# A nanobody against a response regulator: variants at a helix-strand site

The target was a response regulator from an unclassified *Herbaspirillum*, with a CheY-like receiver domain and a winged-helix DNA-binding domain; the chain modelled may be only one domain of it. The binder was a nanobody of 113 residues.

Target sequence: MKPPIILMIESNGEAIELARFALWRSNFHCILQWYDDADAASERLLHRRRAGPDRQLPRLVLLDPAMMENNGLEFIRAMRSGRATRNIPIVVFADADYPPAMNDLLDAGANEYLQKPEAADDYMQTLLDCVERWGRGRAARQA

Starting binder sequence: DVQLQASGGGSVQAGGSLRLSCVASQNDISFDFMGWYRQVPGSQRERVALIGKSVIDYAGSVEGRFTISRDNAKNSIYLQMNNLKPEDSAVYYCRAGDDDDYWGQGTQVTVSS

Predicted structure:
């Protein structure tokens, strides 16, 4: 079976590095992809036209709401409207000082709203726990 | 294909020191993550020390006694092991990762009481 894709919409390079390290250290069986450009992420997920080979959709989207206009509200709604994307888990992963938007994003269809811990070890554990809740789908895929 | 060559193992008395080295066979390939694991016969391979660009991770049992370091120019890592104990006796394996994951053959460390 193809490994599940975990897709991060994130512009902070250190956050990406910590995510990669956490997954590597744990031997989590997945492909981590990331976009530091909100338009590219939207094109991948929302505005794509399949003209070529079959592309695997992500098993989980981790969204930094600062990456998107209006906290990503329209992005989440669009994901829920699409037949191919409506059931993909979306976890909002916001900086600790990000303005409050939790209720609006959950009402729009985000599955979870998490704050990024400041300490690297806490960030990596929070991310790994989140990926294990949503990204695996089944425990039988343990390495 | 990339090969990881681990060296520096051997026999030492308790309280002694050893320095392990791990060198990748292709200098023009760099890895984001590298580290050391160890295995005692009949047990699972366990984490010892891992290193990335901005993070270092030690197992609790070795913290304060072992130091991992990295030479990016030589695509190499080292493990300085001080105050060795008999329970540190194991085969030590080097690991390197990026998109692919690579393991070395291992080097035996034996610590006598």
């Amino acid at each position: 079976m193809k490994p599940p894709i975990i897709l991060m919409i994130e512009s902070n390079g250190e956050a990406i590095e910590l995510a990669r390290f956490a997954l590597w250290r744990s031997n989590f069986h997945c492909i981590l992809q990331w976009y530091d450009d909100a338009d590219a992420a939207s094109e991948r997920l929302l505005h794509r036209r399949r003209a070529g080979p079959d592309r695997q959709l992500p098993r989980l989207v981790l969204l930094d709401p600062a990456m998107m206009e209006n906290n990503g509200l329209e992005f989440i709604r669009a994901m829920r409207s699409g037949r191919a994307t409506r059931n993909i888990p979306i976890v909002v992963f916001a900086d600790a000082d990000y303005p409050p938007a939790m209720n609006d994003l959950l009402d729009a269809g985000a599955n979870e709203y998490l704050q990024k811990p400041e300490a690297a070890d806490d960030y990596m554990q929070t991310l790994l726990d989140c990926v294990e809740r949503w990204g695996r789908g089944r425990a039988a895929r343990q390495a | 294909d990339v090969q990881l060559q681990a060296s520096g193992g051997g026999s030492v008395q308790a309280g002694g020191s050893l320095r392990l080295s791990c060198v990748a066979s292709q200098n023009d390939i760099s890895f984001d993550f590298m580290g050391w694991y160890r295995q005692v016969p009949g047990s699972q391979r366990e984490r010892v020390a891992l290193i990335g660009k901005s993070v270092i991770d030690y197992a609790g049992s070795v913290e304060g006694r072992f130091t991992i370091s990295r030479d990016n120019a030589k695509n190499s890592i080292y493990l300085q092991m001080n105050n060795l104990k008999p329970e540190d006796s194991a085969v030590y394996y080097c690991r390197a990762g990026d998109d692919d994951d690579y393991w070395g053959q291992g080097t035996q460390v034996t610590v006598s009481s």

Both chains are numbered sequentially from their first residue. Structures and outcomes alike were computed, not measured: the effect of each mutation was inferred from how a structure prediction model rated the modelled interface.

The site centred on a target helix carrying I16, E17, L18, R20, F21, W24 and R25. Beside it lay loop residues N27 and C30 and the strand residues I31 to W34. It therefore offered exposed aromatic surface, chiefly F21 and W24, bordered by the positive charges of R20 and R25 and the negative charge of E17.

In the starting model, binder F33 (CDR1) lay against E17, R20, F21 and W24, while D32 formed a salt bridge with R20. L50 and V55 (CDR2) covered hydrophobic surface, and D57 paired with R25. R47, in the framework, also rested against R25. In CDR3, R95 and D101 reached W24. This starting binder was the first baseline.

## L50W and R95Y

L50 in CDR2 contacted target residues F21, W24 and R25. R95 in CDR3 lay against W24, and its side chain hydrogen-bonded to the W24 backbone and to N27. This variant enlarged the first and made the second aromatic. With L50W and R95Y, the predicted hold of the binder on the target loosened greatly, and the baseline was kept. The model gave no reliable placement, so no new contacts could be read. Extra bulk at 50 and the loss of arginine's charge at 95 may both have mattered; the pair cannot be separated.

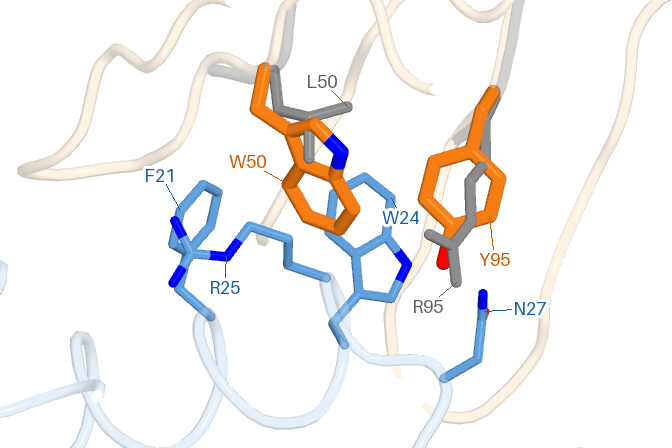
L50W and R95Y laid onto the earlier design's pose, with the old side chains in gray, the new ones in orange and target residues F21, W24, R25 and N27 in blue. In every panel, a dashed line is a polar contact in that particular model; some don't hold up in repeat predictions, and the text doesn't count them.

## V55I and G97K

V55 in CDR2 touched target residues L18 and F21. G97 in CDR3 made only slight contact with W24. One mutation lengthened an aliphatic side chain; the other put a long, positively charged one where there had been none. V55I and G97K together were expected to weaken binding severely, so the baseline stood. The binder's position became uncertain. Lysine's bulk and charge were the larger change, though the test did not isolate them.

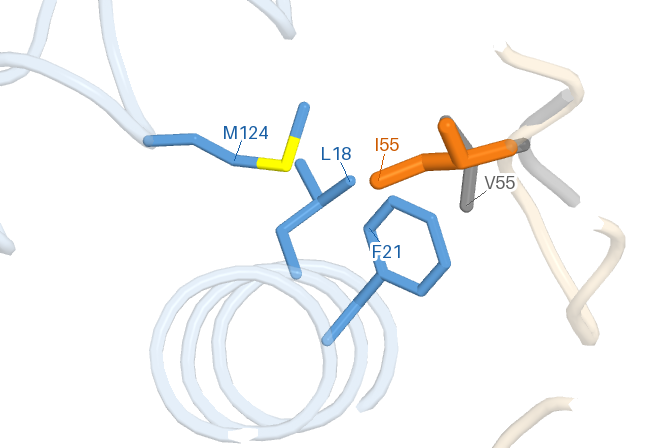
V55I laid onto the earlier design's pose, with target residues L18, F21 and M124.

## F33R and L50M

F33 in CDR1 contacted E17, R20, F21 and W24 of the target, and L50 met F21, W24 and R25. Here arginine replaced the aromatic ring, and methionine replaced leucine. Owing to F33R and L50M, the complex weakened drastically by prediction, and neither mutation was carried forward. No trustworthy interface remained to inspect. A positive charge at 33 would have sat near the target's own R20, a plausible source of repulsion, but L50M may have contributed.

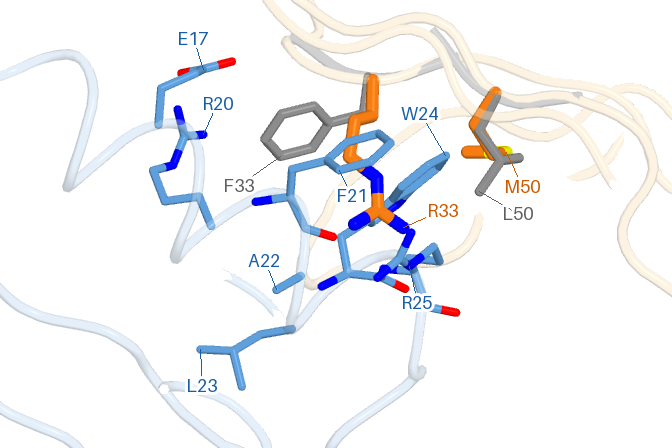
F33R and L50M laid onto the earlier design's pose, with target residues including E17, R20, F21 and W24.

## F33I and G97I

The same CDR1 phenylalanine, with its four contacts on E17, R20, F21 and W24, was changed to isoleucine. G97, lightly touching W24, became isoleucine as well. F33I and G97I, when placed in the baseline, were predicted to shift binding to the target very unfavorably, and the baseline was retained. The model could not settle on a pose. F33I kept a hydrophobic side chain, whereas G97I added a branched one where glycine had none; which mattered more was left open.

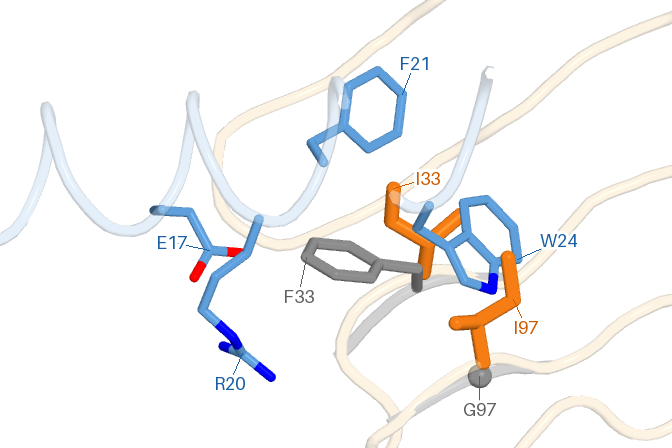
F33I and G97I laid onto the earlier design's pose, with target residues E17, R20, F21 and W24.

## I51Q and R95Y

I51 in CDR2 made marginal contact with target F21. R95 packed against W24 and hydrogen-bonded to its backbone and to N27. The variant placed a polar amide at 51 and tyrosine at 95. I51Q and R95Y in the binder, when compared with the baseline, produced far looser predicted binding, and both were dropped. The modelled placement was again unreliable. Tyrosine lacks arginine's positive charge, which may have counted at 95, but the effect of I51Q could not be told apart.

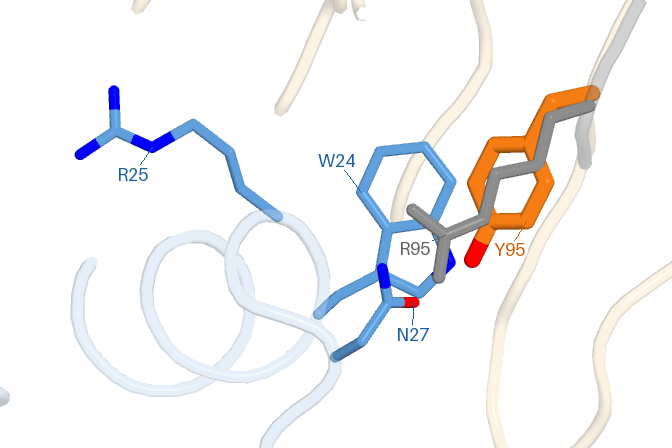
R95Y laid onto the earlier design's pose, with target residues W24, R25 and N27.

## G97F

This single mutation put a large aromatic ring at G97, the CDR3 glycine that only grazed target W24. With G97F, the hold of the binder on the target was predicted to loosen greatly, and the baseline did not change. No dependable contacts emerged for the new phenylalanine. An aromatic partner for W24 might have seemed attractive, but the likelier reading is that the loop had little room for a side chain here.

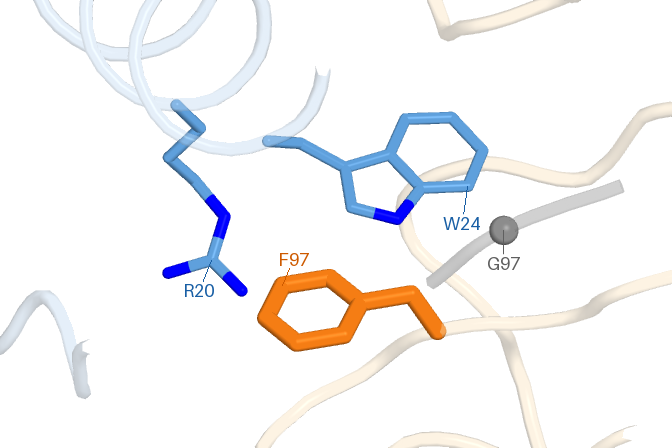
G97F, with target residues R20 and W24.

## G97R and D101I

G97 was changed to arginine, and D101, a CDR3 residue hydrogen-bonded to target W24, to isoleucine. G97R and D101I were expected to weaken binding severely, leaving the baseline in place. The binder could not be positioned with confidence. Isoleucine's side chain cannot form hydrogen bonds as aspartate's can, and arginine brought considerable bulk to 97. Either change could have been responsible.

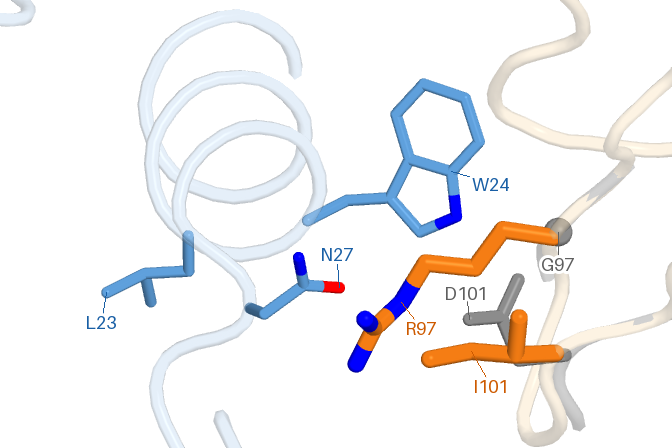
G97R and D101I laid onto the earlier design's pose, with target residues L23, W24 and N27.

## R95L

Here R95 was changed alone. Its side chain had packed on W24 and hydrogen-bonded to the W24 backbone and to N27; leucine could offer only hydrophobic contact. Owing to R95L, the complex weakened drastically in the prediction, and arginine stayed in the baseline. No firm pose was recovered. The probable cost was the loss of arginine's charge and hydrogen-bonding capacity, which leucine cannot replace.

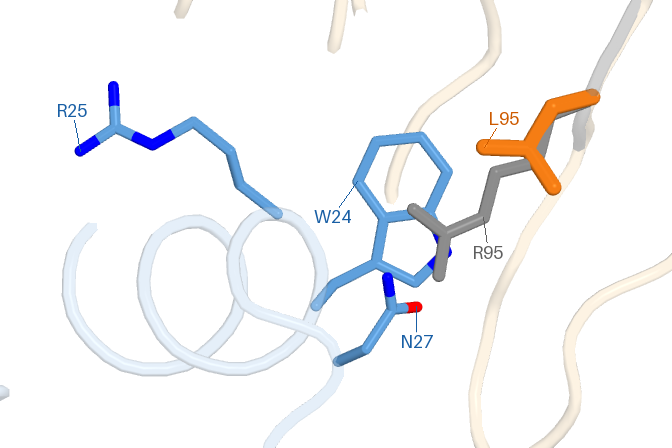
R95L laid onto the earlier design's pose, with target residues W24, R25 and N27.

## F33Y

Tyrosine differs from phenylalanine by one hydroxyl group, so this variant kept the aromatic ring that met target residues E17, R20, F21 and W24. F33Y, when placed in the baseline, was predicted to shift binding to the target very unfavorably, and F33 remained. The new residue's contacts could not be established. The added polar group may have been poorly suited to a position facing F21 and W24.

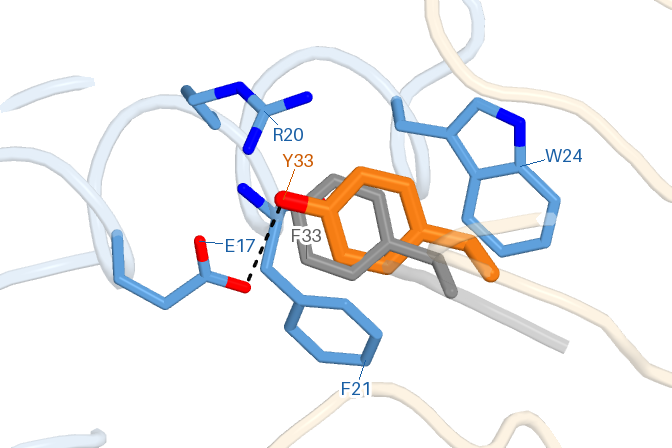
F33Y, with target residues E17, R20, F21 and W24.

## I56T and D98F

I56 in CDR2 had no steady contact with the target, and D98 in CDR3 only brushed R20. Threonine replaced the first and phenylalanine the second. I56T and D98F in the binder, when compared with the baseline, produced tighter predicted binding, and both entered the new baseline. F98 now lay against R20 and W24, while T56 still touched nothing steadily. Elsewhere, S54 gained hydrogen bonds to E17 through both its backbone and its side chain. The aromatic ring at 98 probably helped by covering W24, although the two mutations were not tested apart.

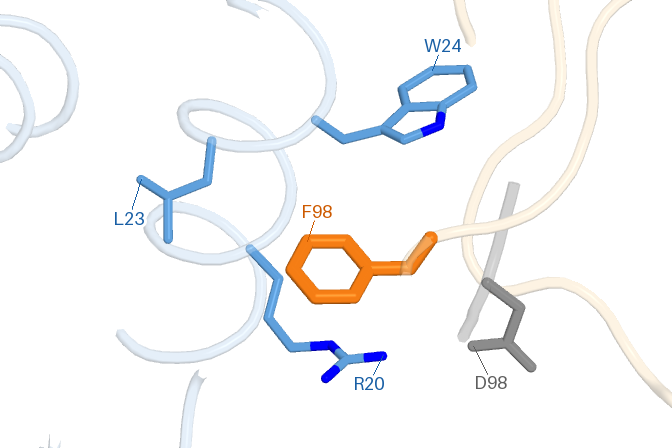
D98F, with target residues R20, L23 and W24.

## V55Y and D57E

In the new baseline, V55 packed on target F21, and D57 touched F21 while forming a salt bridge with R25. The variant put a bulky aromatic at 55 and a longer acid at 57. With V55Y and D57E, the predicted hold of the binder on the target loosened greatly, and the baseline was unchanged. No reliable arrangement was found. D57E preserved the negative charge, so size may have been the difficulty at one or both positions.

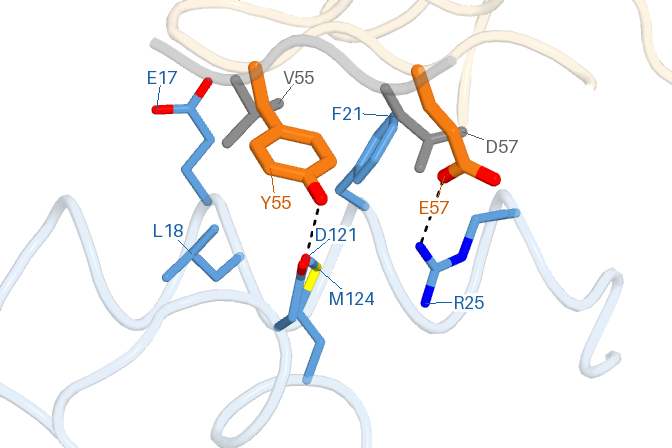
V55Y and D57E, with target residues including E17, L18, F21 and R25.

## D57N and F98L

D57, paired with target R25 and touching F21, became its neutral amide counterpart. F98, resting on R20 and W24, became leucine. D57N and F98L were expected to weaken binding severely, and the baseline kept both original residues. The model lost confidence in the placement. Asparagine could not supply the negative charge facing R25, and leucine had no aromatic ring; the result did not apportion the loss.

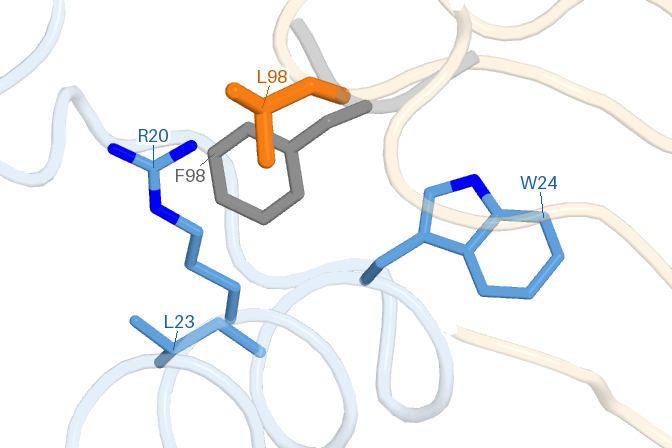
F98L, with target residues R20, L23 and W24.

## G35Y and L50Y

G35 in CDR1 made slight contact with target W24, while L50 packed on F21, W24 and R25. Both became tyrosine. Owing to G35Y and L50Y, the complex weakened drastically by prediction, so neither was adopted. This time the contacts could be read, in a shifted pose. Y35 packed on W24, and Y50 kept F21 and W24 but lost R25. R47 reached W24, the V55 backbone hydrogen-bonded to E17, and D57 hydrogen-bonded to W24. Against these gains, D32 lost its salt bridge with R20, and F33 lost F21 and W24. The added bulk probably displaced the binder from its better contacts.

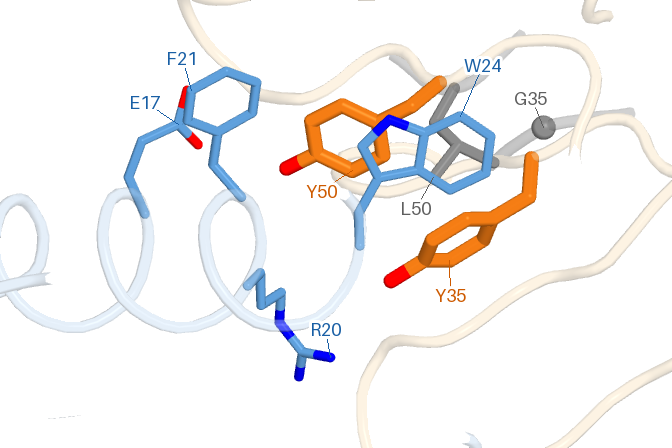
G35Y and L50Y, with the old binder laid onto the new pose and target residues E17, R20, F21 and W24.

## F33I

F33, still in contact with target residues E17, R20, F21 and W24, was changed to isoleucine alone, now alongside T56 and F98. F33I, when placed in the baseline, was predicted to shift binding to the target favorably, and it was carried forward. I33 kept all four contacts as the pose shifted. D32 now packed on E17 and R20, and the R47 side chain hydrogen-bonded to the R25 backbone. Lost were the S54 side-chain hydrogen bond to E17, the D57 salt bridge with R25 and the R95 hydrogen bond to the W24 backbone. A hydrophobic side chain evidently could serve here without a ring, but this mixed exchange does not explain why it scored better.

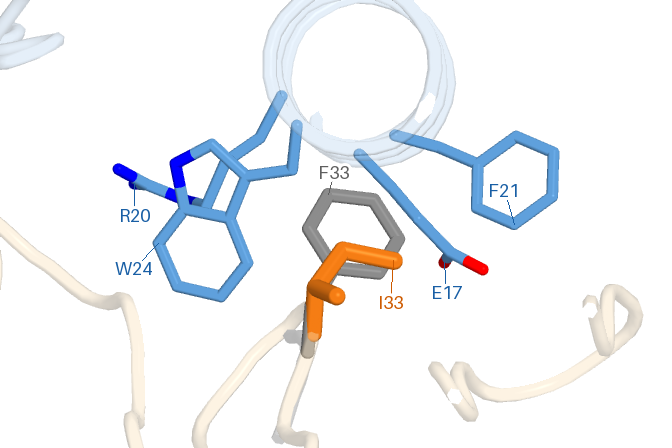
F33I, with the old binder laid onto the new pose and target residues E17, R20, F21 and W24.

## D32N and R95D

D32 packed on target residues E17 and R20 and held a salt bridge with R20; R95 packed on W24. Asparagine removed the charge at 32, and aspartate reversed it at 95. D32N and R95D in the binder, when compared with the baseline, produced far looser predicted binding, and the baseline stood. No dependable pose resulted. A neutral amide cannot form the salt bridge with R20, which offers one likely reason, but the charge reversal at 95 was not tested separately.

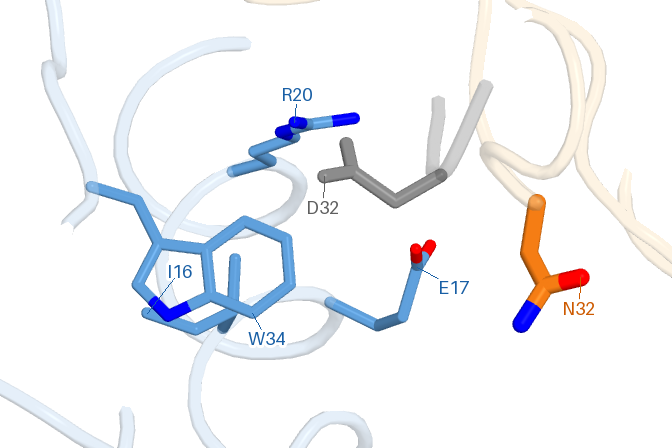
D32N, with target residues I16, E17, R20 and W34.

## D100N

D100 in CDR3 packed on target Q33 and hydrogen-bonded to it. Asparagine is similar in size but uncharged. With D100N, the predicted hold of the binder on the target was essentially unchanged, and D100 was retained. N100 still packed on Q33, though its hydrogen bond was gone, as was the one from the F98 backbone to W34. Since Q33 is itself neutral, a negative charge opposite it was probably not essential.

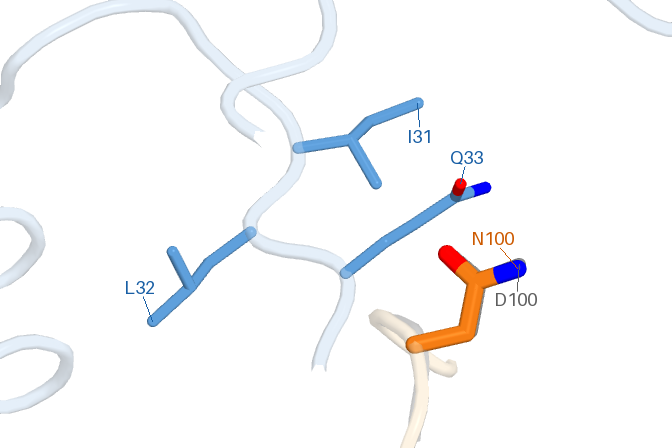
D100N, with target residues I31, L32 and Q33.

## F98L

In this baseline, F98 packed on target W34, and its backbone hydrogen-bonded to R20 and W34. Leucine was now tested there alone. F98L was expected to weaken binding severely, and phenylalanine was kept. The placement became unreliable. Leucine is hydrophobic but smaller and not aromatic, so the ring's contact with W34 was probably worth more than hydrophobic character alone.

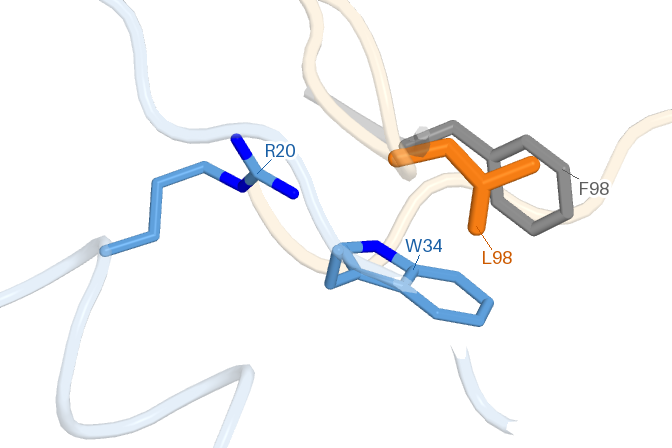
F98L laid onto the earlier design's pose, with target residues R20 and W34.

## D57Y

D57 in CDR2 packed on target residues F21 and R25, no longer forming the earlier salt bridge. Tyrosine replaced its small, charged side chain with a large aromatic one. Owing to D57Y, the complex weakened drastically in the prediction, and D57 stayed. No settled contacts could be read. The loss of negative charge near R25, the added bulk, or both may account for this.

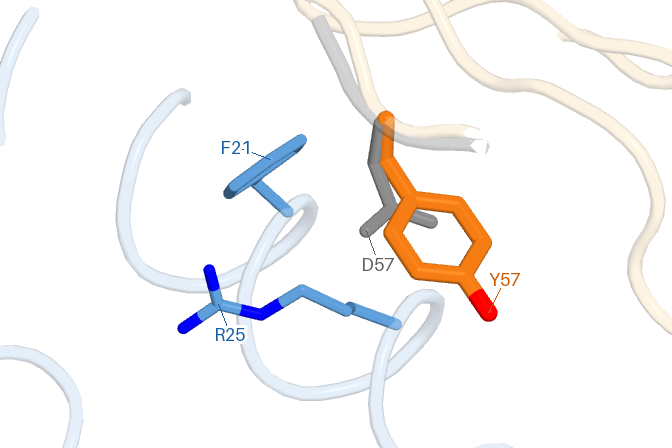
D57Y laid onto the earlier design's pose, with target residues F21 and R25.

## The final sequence

The best design was the baseline carrying F33I, I56T and D98F, predicted to bind far better than the starting binder.

Final binder sequence: DVQLQASGGGSVQAGGSLRLSCVASQNDISFDIMGWYRQVPGSQRERVALIGKSVTDYAGSVEGRFTISRDNAKNSIYLQMNNLKPEDSAVYYCRAGFDDDYWGQGTQVTVSS

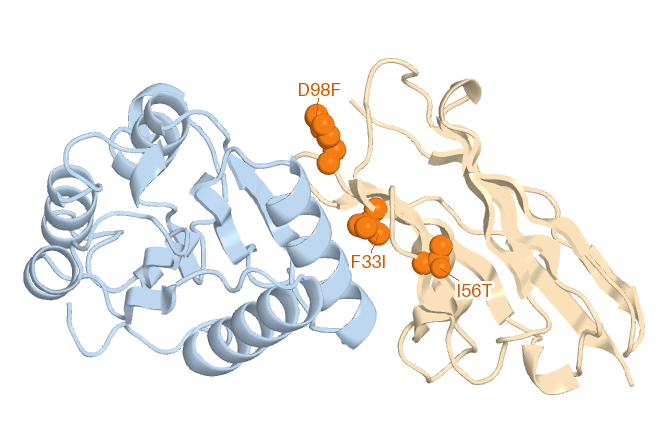
The whole final complex, with the target in pale blue, the binder in pale orange and the side chains that differ from the start as orange spheres.

## What this target asks of a binder

The predictions favored a hydrophobic core over F21 and W24, framed by well-placed charges. At position 33, isoleucine served best; phenylalanine was workable, but tyrosine's hydroxyl was not tolerated in the starting binder. F33I had failed there alongside G97I, so its benefit may depend on its companions. L50 and V55 are best left as modest aliphatics, although every replacement was tested in a pair.

Position 98 favored phenylalanine: leucine failed there even alone. The original gain came with I56T, whose own share is unknown.

Acids suit the positions facing the target's arginines, D32 near R20 and D57 near R25. Tyrosine at 57 was clearly unfavorable, while the evidence against the amides came from paired mutations. At 95, arginine is the safe choice, since leucine alone was costly. Position 100 was more forgiving, accepting aspartate or asparagine opposite Q33.

Glycine should be kept at 97. Phenylalanine failed there by itself, and lysine, isoleucine and arginine all appeared in failed pairs. Above all, the predictions advise against adding bulk to positions already close to the helix.